Engineer: The target is secondary thiamine-phosphate synthase enzyme.

Target sequence: MLKEGKTKVYTEYLTFNTKNRRELVRITERVQEAVRKSGIQEGLCLVSAMHLTASVFIQDDEEGLHQDIWDWLEKLAPFRSDYRHHLTGEDNGDAHLKNLLTHLQVVLPVTEGRLDLGPWQEIFYAEYDGQRPKRVVIKILGI

Starting binder: NLYERQVEQRLEARKAELRFLKRFRDAAQAGGETEAAAVLSQAVRNTDTSIRELQHFLDHFDFNS

Modelled complex:
Amino acid sequence: MLKEGKTKVYTEYLTFNTKNRRELVRITERVQEAVRKSGIQEGLCLVSAMHLTASVFIQDDEEGLHQDIWDWLEKLAPFRSDYRHHLTGEDNGDAHLKNLLTHLQVVLPVTEGRLDLGPWQEIFYAEYDGQRPKRVVIKILGI
Amino acid sequence: NLYERQVEQRLEARKAELRFLKRFRDAAQAGGETEAAAVLSQAVRNTDTSIRELQHFLDHFDFNS
């Protein structure tokens, strides 16, 4: 079905300051609320971390899988003191690599005024170097 | 190696995402939808950077240690 109208852009920021250095935070409902507030009925929703040490991705909200995800990330991007990035005075080399593995952002469909998610799909903010303020930007574009 | 294959699959998915985003950006630009094009341009830049960095990871990570 063709839908026509004047394109709109809506912007909203989410702020995080996680209790732990590493956390998965489900943000699906916060993004749905942003879509609802935007009034946009048909389009795309970009959800992007604004820091190179955090990610946004889609996954199942199942505790065992979340543990498997952390194990996978630690195998490929272990926490350690001797990353070359640490020559700059930082200690978060693993967080940068975890970001690379899991991506900074997602782009999601908006249909009939809602996020058009498949079964079991939830949006996660993944914190890799937390305990300080960080932001995610939500950009919704459409008609 | 299973881990290497998993990372390669993620890289290919990002390349597909980049192609998709570029097509939408170019269509928005051609149609005079300047604000939509700007949003898509940001997503294109993020994805392009991610692809380059993930390729460097694949090229230098020792999957066998």
């Amino acid at each position: 079905m063709l839908k026509e109208g004047k394109t709109k852009v809506y912007t909203e920021y989410l702020t995080f300051n996680t209790k732990n250095r590493r956390e998965l935070v489900r943000i699906t409902e916060r993004v749905q609320e942003a879509v609802r507030k935007s009034g946009i009925q048909e389009g795309l929703c970009l959800v992007s971390a604004m820091h190179l040490t955090a990610s946004v991705f889609i996954q199942d909200d199942e505790e065992g899988l979340h543990q498997d995800i952390w194990d996978w990330l630690e195998k490929l991007a272990p926490f350690r003191s001797d990353y070359r990035h640490h020559l700059t005075g930082e200690d978060n080399g693993d967080a940068h690599l975890k970001n690379l593995l899991t991506h900074l952002q997602v782009v999601l469909p908006v249909t009939e005024g809602r996020l058009d998610l498949g079964p079991w799909q939830e949006i996660f903010y993944a914190e890799y170097d937390g305990q300080r303020p960080k932001r995610v930007v939500i950009k919704i574009l459409g008609i | 190696n299973l881990y290497e294959r998993q990372v390669e699959q993620r890289l290919e998915a990002r390349k597909a995402e980049l192609r998709f985003l570029k097509r939408f950006r170019d269509a928005a630009q051609a149609g005079g939808e300047t604000e939509a094009a700007a949003v898509l341009s940001q997503a294109v830049r993020n994805t392009d950077t991610s692809i380059r960095e993930l390729q460097h990871f694949l090229d230098h990570f020792d999957f066998n240690s």

Analyst: All structures here are computed, and every verdict on binding comes from a predicted interface score rather than a measurement.

Engineer: The first trial changes the binder's Leu21 to His, Ala36 to Tyr and Leu54 to Ile. Leu21, in helix 1, rests on the target's Val107. In helix 2, Ala36 grazes the target's Thr7, Val9 and Leu141, and Leu54 meets its Leu101. What happens?

Analyst: The variant is inferior by the score, with no reliable placement on the target. Tyrosine may crowd alanine's space, or replacing the leucines may spoil hydrophobic contacts.

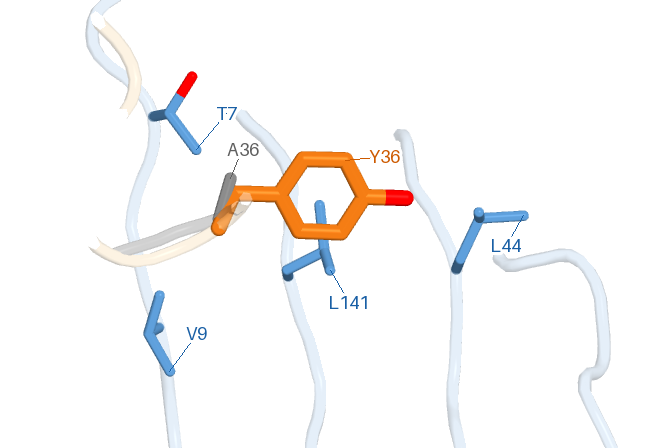
Ala36 to Tyr, overlaid on the earlier pose, with the old side chain gray, the new one orange and target Thr7, Val9, Leu44 and Leu141 blue. Only one of the repeated predictions is pictured each time, with dashes for its possible hydrogen bonds; a bond that most other predictions lack is treated as absent in the text.

Engineer: Next come Gln6 to Leu and Ser50 to Val. Gln6 lies against the target's Trp72 and hydrogen-bonds to it, while Ser50 brushes its Leu100 and His103.

Analyst: By the score, this is inferior to the starting design, and its pose is uncertain. Leucine's side chain cannot hydrogen-bond, which may contribute.

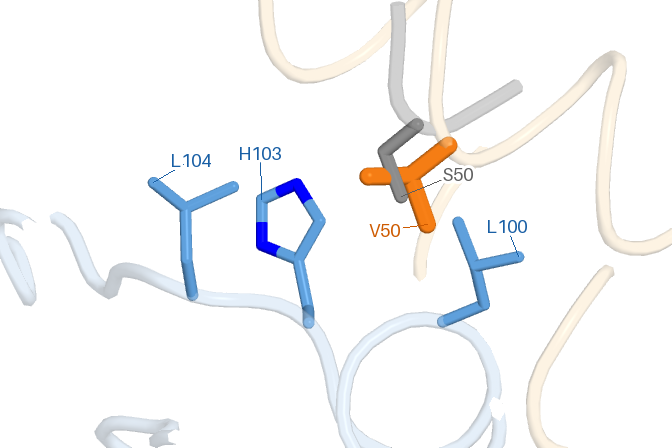
Ser50 to Val beside target Leu100, His103 and Leu104.

Engineer: What about Tyr3 to His with Arg10 to Gln, both in helix 1? Tyr3 covers the target's Trp72, Lys75 and Leu76, and Arg10 hydrogen-bonds to its Leu101 backbone.

Analyst: That pair also proves inferior by the score and finds no convincing pose. Both replacements are smaller and may fall short of those partners.

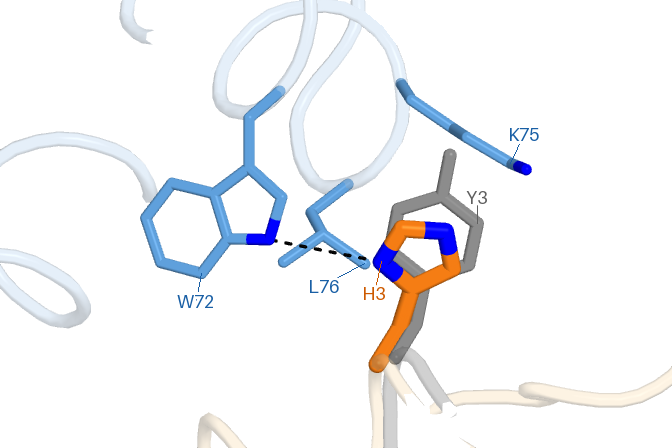
Tyr3 to His beside target Trp72, Lys75 and Leu76.

Engineer: Now Glu17 to Ile, Asn46 to Thr and Phe61 to His. Glu17 hydrogen-bonds to the target's His103 and Gln105. Asn46, in helix 2, touches its Leu104 and bonds to Gln105. Phe61, in the tail, leans on its Leu76.

Analyst: The result is far superior by the score and becomes the baseline. Ile17 has no lasting contact, Thr46 sits against Leu104 and Gln105, and His61 only skims Leu76. Threonine's methyl group may suit Leu104, but the contacts don't explain so large a gain.

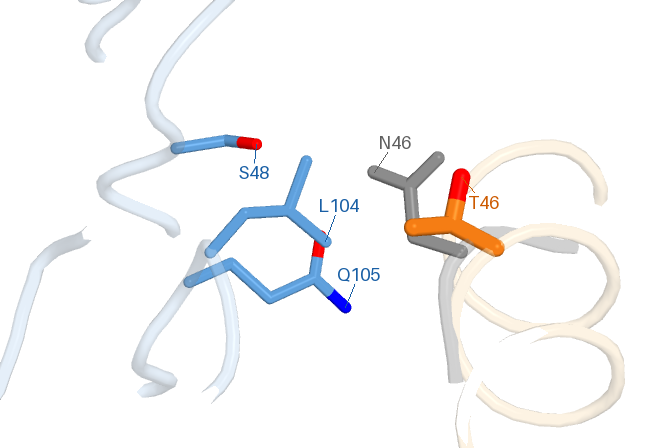
Asn46 to Thr beside target Ser48, Leu104 and Gln105.

Engineer: And Ile17 to Glu alone? That isoleucine has no consistent partner on the target.

Analyst: Superior by the score, so Glu17 joins Thr46 and His61 in the baseline. It regains its hydrogen bonds to the target's His103 and Gln105, which probably favor a polar partner. The previous gain evidently came from one or both of the other changes.

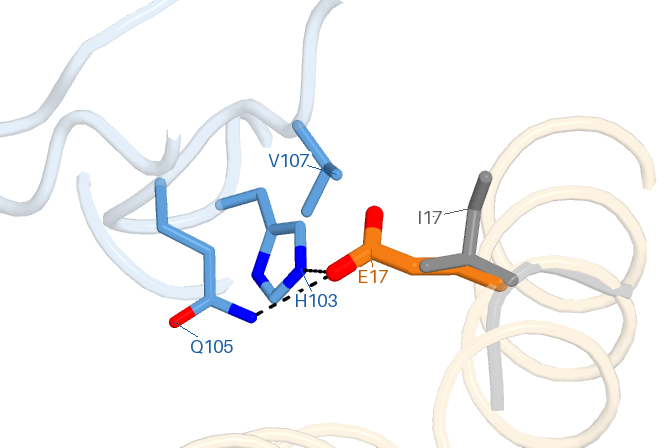
Ile17 to Glu beside target His103, Gln105 and Val107.

Engineer: This trial pairs Leu40 to Gln with Glu53 to Met in helix 2. They contact the target's Leu141 and Leu100, respectively.

Analyst: It comes out far inferior by the score, without a dependable pose. Polar glutamine may be a poor partner for Leu141, though neither change is isolated.

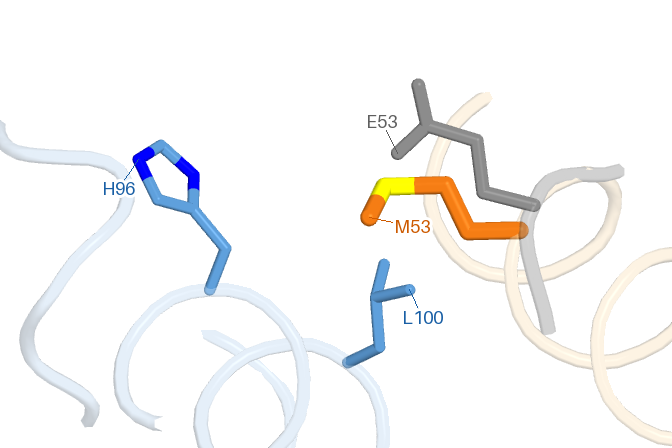
Glu53 to Met, overlaid on the earlier pose, beside target His96 and Leu100.

Engineer: How do Arg14 to Val and Glu35 to Trp fare? Arg14 lies along the target's His103 and hydrogen-bonds to the backbone of its Leu100 and Leu101. Glu35 touches its Val9.

Analyst: They are far inferior by the score, and the placement is unresolved. Valine lacks arginine's reach and side-chain donors, and tryptophan may be too bulky.

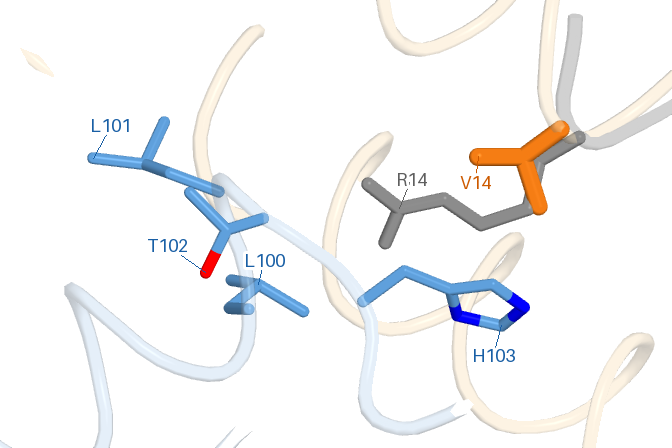
Arg14 to Val beside target Leu100, Leu101, Thr102 and His103.

Engineer: Then Arg14 to Ser, Glu17 to Arg and Glu33 to Phe. The first two bond to the target between Leu100 and Gln105. Glu33, in the loop between the helices, rests on the target's Thr7.

Analyst: Again the variant is far inferior by the score, with no trustworthy pose. Serine is short, and arginine swaps glutamate's acceptors for donors, so the hydrogen-bond network may fail. Phe33 could also contribute.

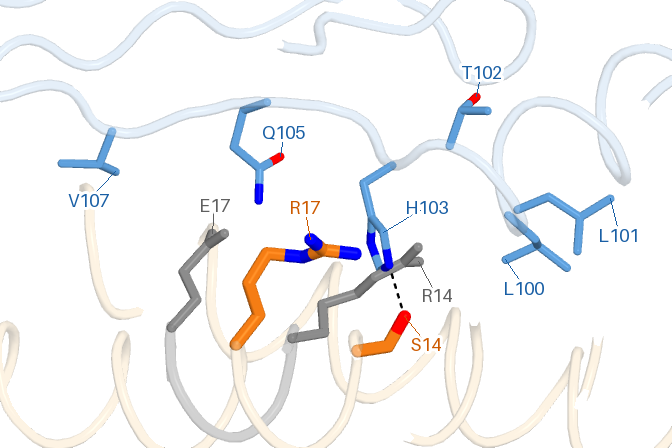
Arg14 to Ser and Glu17 to Arg beside target Leu100, Leu101, His103 and Gln105.

Engineer: What of Arg14 to Lys with Glu33 to Arg? The old residues again meet the target's Leu100, Leu101 and His103, and its Thr7, respectively.

Analyst: The score rates this far inferior, and no clear pose emerges. Lysine keeps the charge but lacks the flat guanidinium group that can bridge backbone oxygens. That may matter, as may the charge reversal at 33.

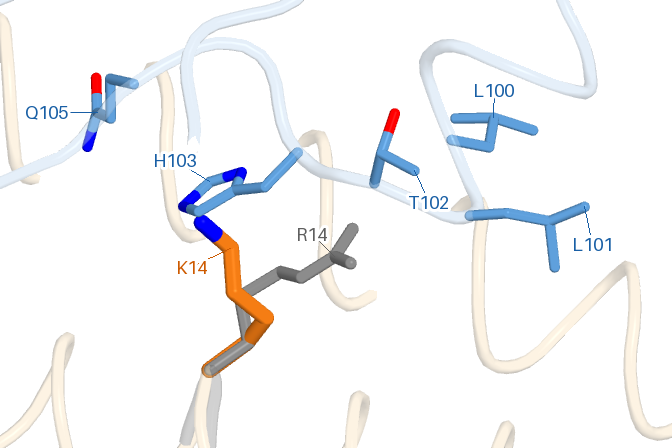
Arg14 to Lys, overlaid on the earlier pose, beside target Leu100, Leu101 and His103.

Engineer: Another trial combines Gln6 to Val, Arg14 to Lys and Glu53 to Gln. Gln6 bonds to the target's Trp72, Arg14 to its Leu100 and Leu101 backbone, and Glu53 touches Leu100.

Analyst: Far inferior by the score, with the binder's position in doubt. Every variant lacking Arg14 fares badly, which suggests it matters, but each carries other changes.

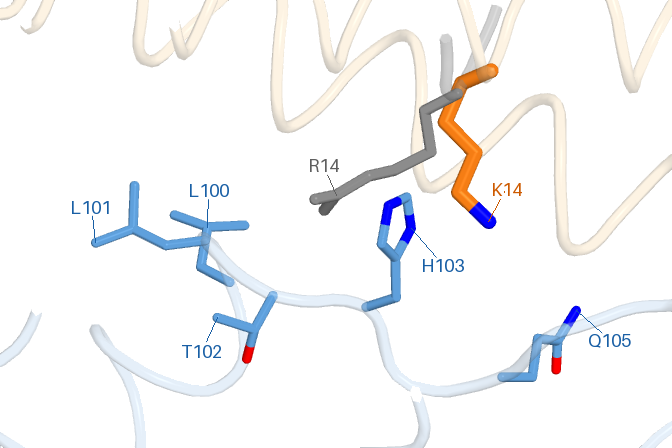
Arg14 to Lys beside target Leu100, Leu101, His103 and Gln105.

Engineer: Consider Phe24 to Gln and Glu33 to Ser. Phe24, in helix 1, lies against the target's Leu44, and Glu33 against its Thr7.

Analyst: This design is superior by the score, and both changes enter the baseline. Gln24 still meets Leu44, while Ser33 touches Thr7 and hydrogen-bonds to it. A short hydroxyl side chain may fit there well, although Gln24 could account for the gain.

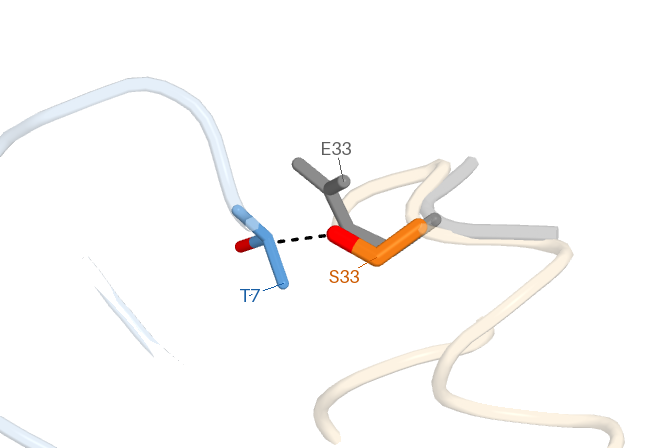
Glu33 to Ser beside target Thr7.

Engineer: What does Glu53 to Leu do by itself? The glutamate rests on the target's Leu100.

Analyst: It is about level by the score, so Glu53 stays. Leucine touches Leu100 too, suggesting that the carbon chain supplies the contact and the charge is dispensable. That shifts suspicion toward the changes that accompanied Met53 and Gln53.

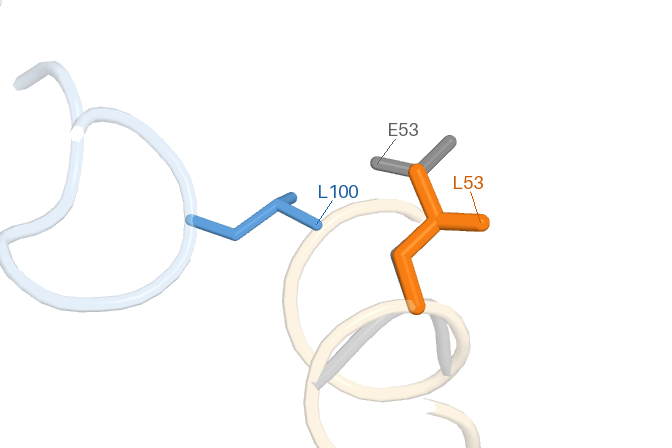
Glu53 to Leu beside target Leu100.

Engineer: Next are Glu17 to Ala and Leu54 to Tyr. Glu17 bonds to the target's His103 and Gln105, and Leu54 sits against its Leu101.

Analyst: The pair is far inferior by the score and has no settled pose. Alanine cannot make those bonds, but Ile17 kept a pose without them, so crowding by tyrosine is a plausible factor.

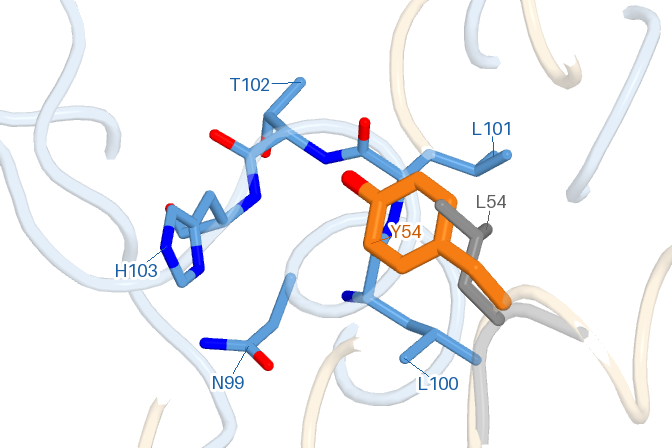
Leu54 to Tyr, overlaid on the earlier pose, beside target Leu100, Leu101 and His103.

Engineer: How about Tyr3 to Leu, Glu35 to Leu and Thr47 to Tyr? Tyr3 spans the target's Trp72, Lys75 and Leu76. In helix 2, Glu35 touches its Val9 and Thr47 hydrogen-bonds to its Gln105.

Analyst: By the score, they are far inferior. Leu3 reaches only Lys75, Leu35 keeps Val9, and Tyr47 lies against His103 and Gln105 without the bond. The binder's Thr46 gains contact with Gln105, but Glu17 loses its hydrogen bonds and Val39 leaves the target's Leu141. The larger ring at 47 may disturb the polar center.

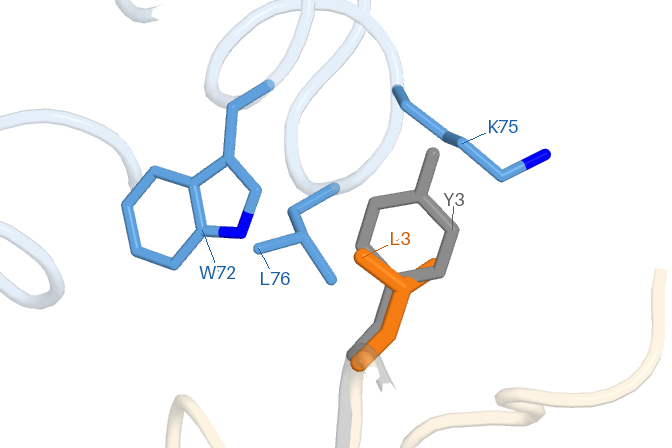
Tyr3 to Leu beside target Trp72, Lys75 and Leu76.

Engineer: And Arg10 to Met with Ala36 to Trp? Arg10 touches the target's Trp72 and bonds to its Leu101 backbone. Ala36 lightly contacts its Thr7, Val9 and Leu141.

Analyst: That variant is far inferior by the score and cannot be placed with confidence. Methionine's side chain donates no hydrogen bond, and tryptophan, like tyrosine earlier, may not fit.

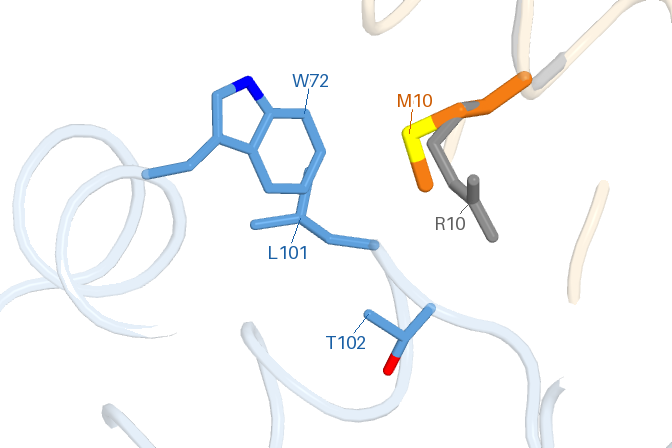
Arg10 to Met, overlaid on the earlier pose, beside target Trp72, Leu101 and Thr102.

Engineer: What about Ser33 to Phe alone? The serine touches and hydrogen-bonds to the target's Thr7.

Analyst: This single change is far inferior by the score. Phe33 still touches Thr7, but the bond disappears, and the binder's Val39 loses the target's Leu141. The ring may shift the start of helix 2. It could also explain the earlier loss when Phe33 accompanied Ser14 and Arg17.

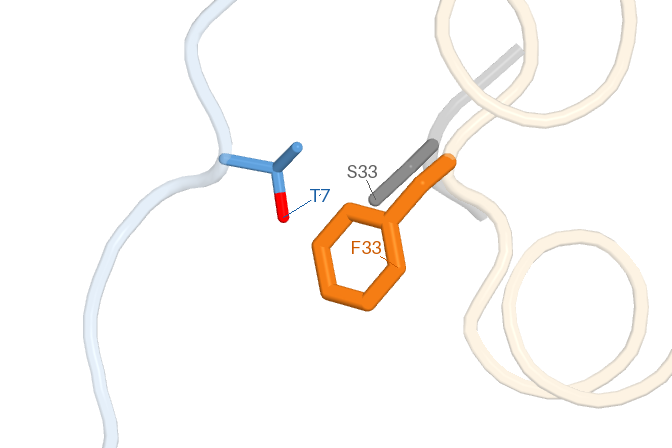
Ser33 to Phe beside target Thr7.

Engineer: Which design is best overall?

Analyst: The one carrying Phe24 to Gln, Glu33 to Ser, Asn46 to Thr and Phe61 to His. It is far superior to the start by the score, with a confidently predicted interface.

Final binder: NLYERQVEQRLEARKAELRFLKRQRDAAQAGGSTEAAAVLSQAVRTTDTSIRELQHFLDHHDFNS

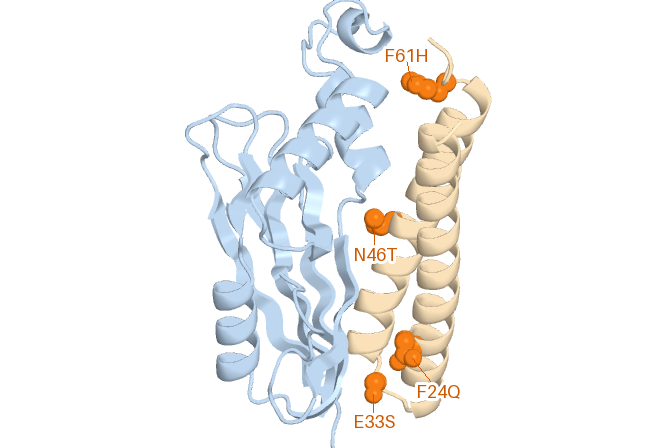
The final complex, with the target pale blue, the binder pale orange and side chains that differ from the start as orange spheres.

Engineer: What does this target want from a binder?

Analyst: The predictions favor a polar center: the binder's Arg10 and Arg14 donating hydrogen bonds to the target's backbone around Leu100 and Leu101, Glu17 bonding to its His103 and Gln105, and Thr47 to Gln105.

Around that, they favor hydrophobic contacts: the binder's Tyr3 over the target's Trp72 and Leu76, Val7, Leu54 and Phe57 on its Leu101, Leu21 on its Val107, and Val39 and Leu40 on its Leu141. Gln6 adds a bond to Trp72, and small, polar Ser33 one to Thr7. Thr46 with His61 is favored as a pair, while position 53 accepts glutamate or leucine.

The clearest things to avoid are phenylalanine at 33 and isoleucine in place of Glu17. Replacing either arginine or putting large rings at 36, 47 or 54 also looks unfavorable, though that evidence comes only from combined changes.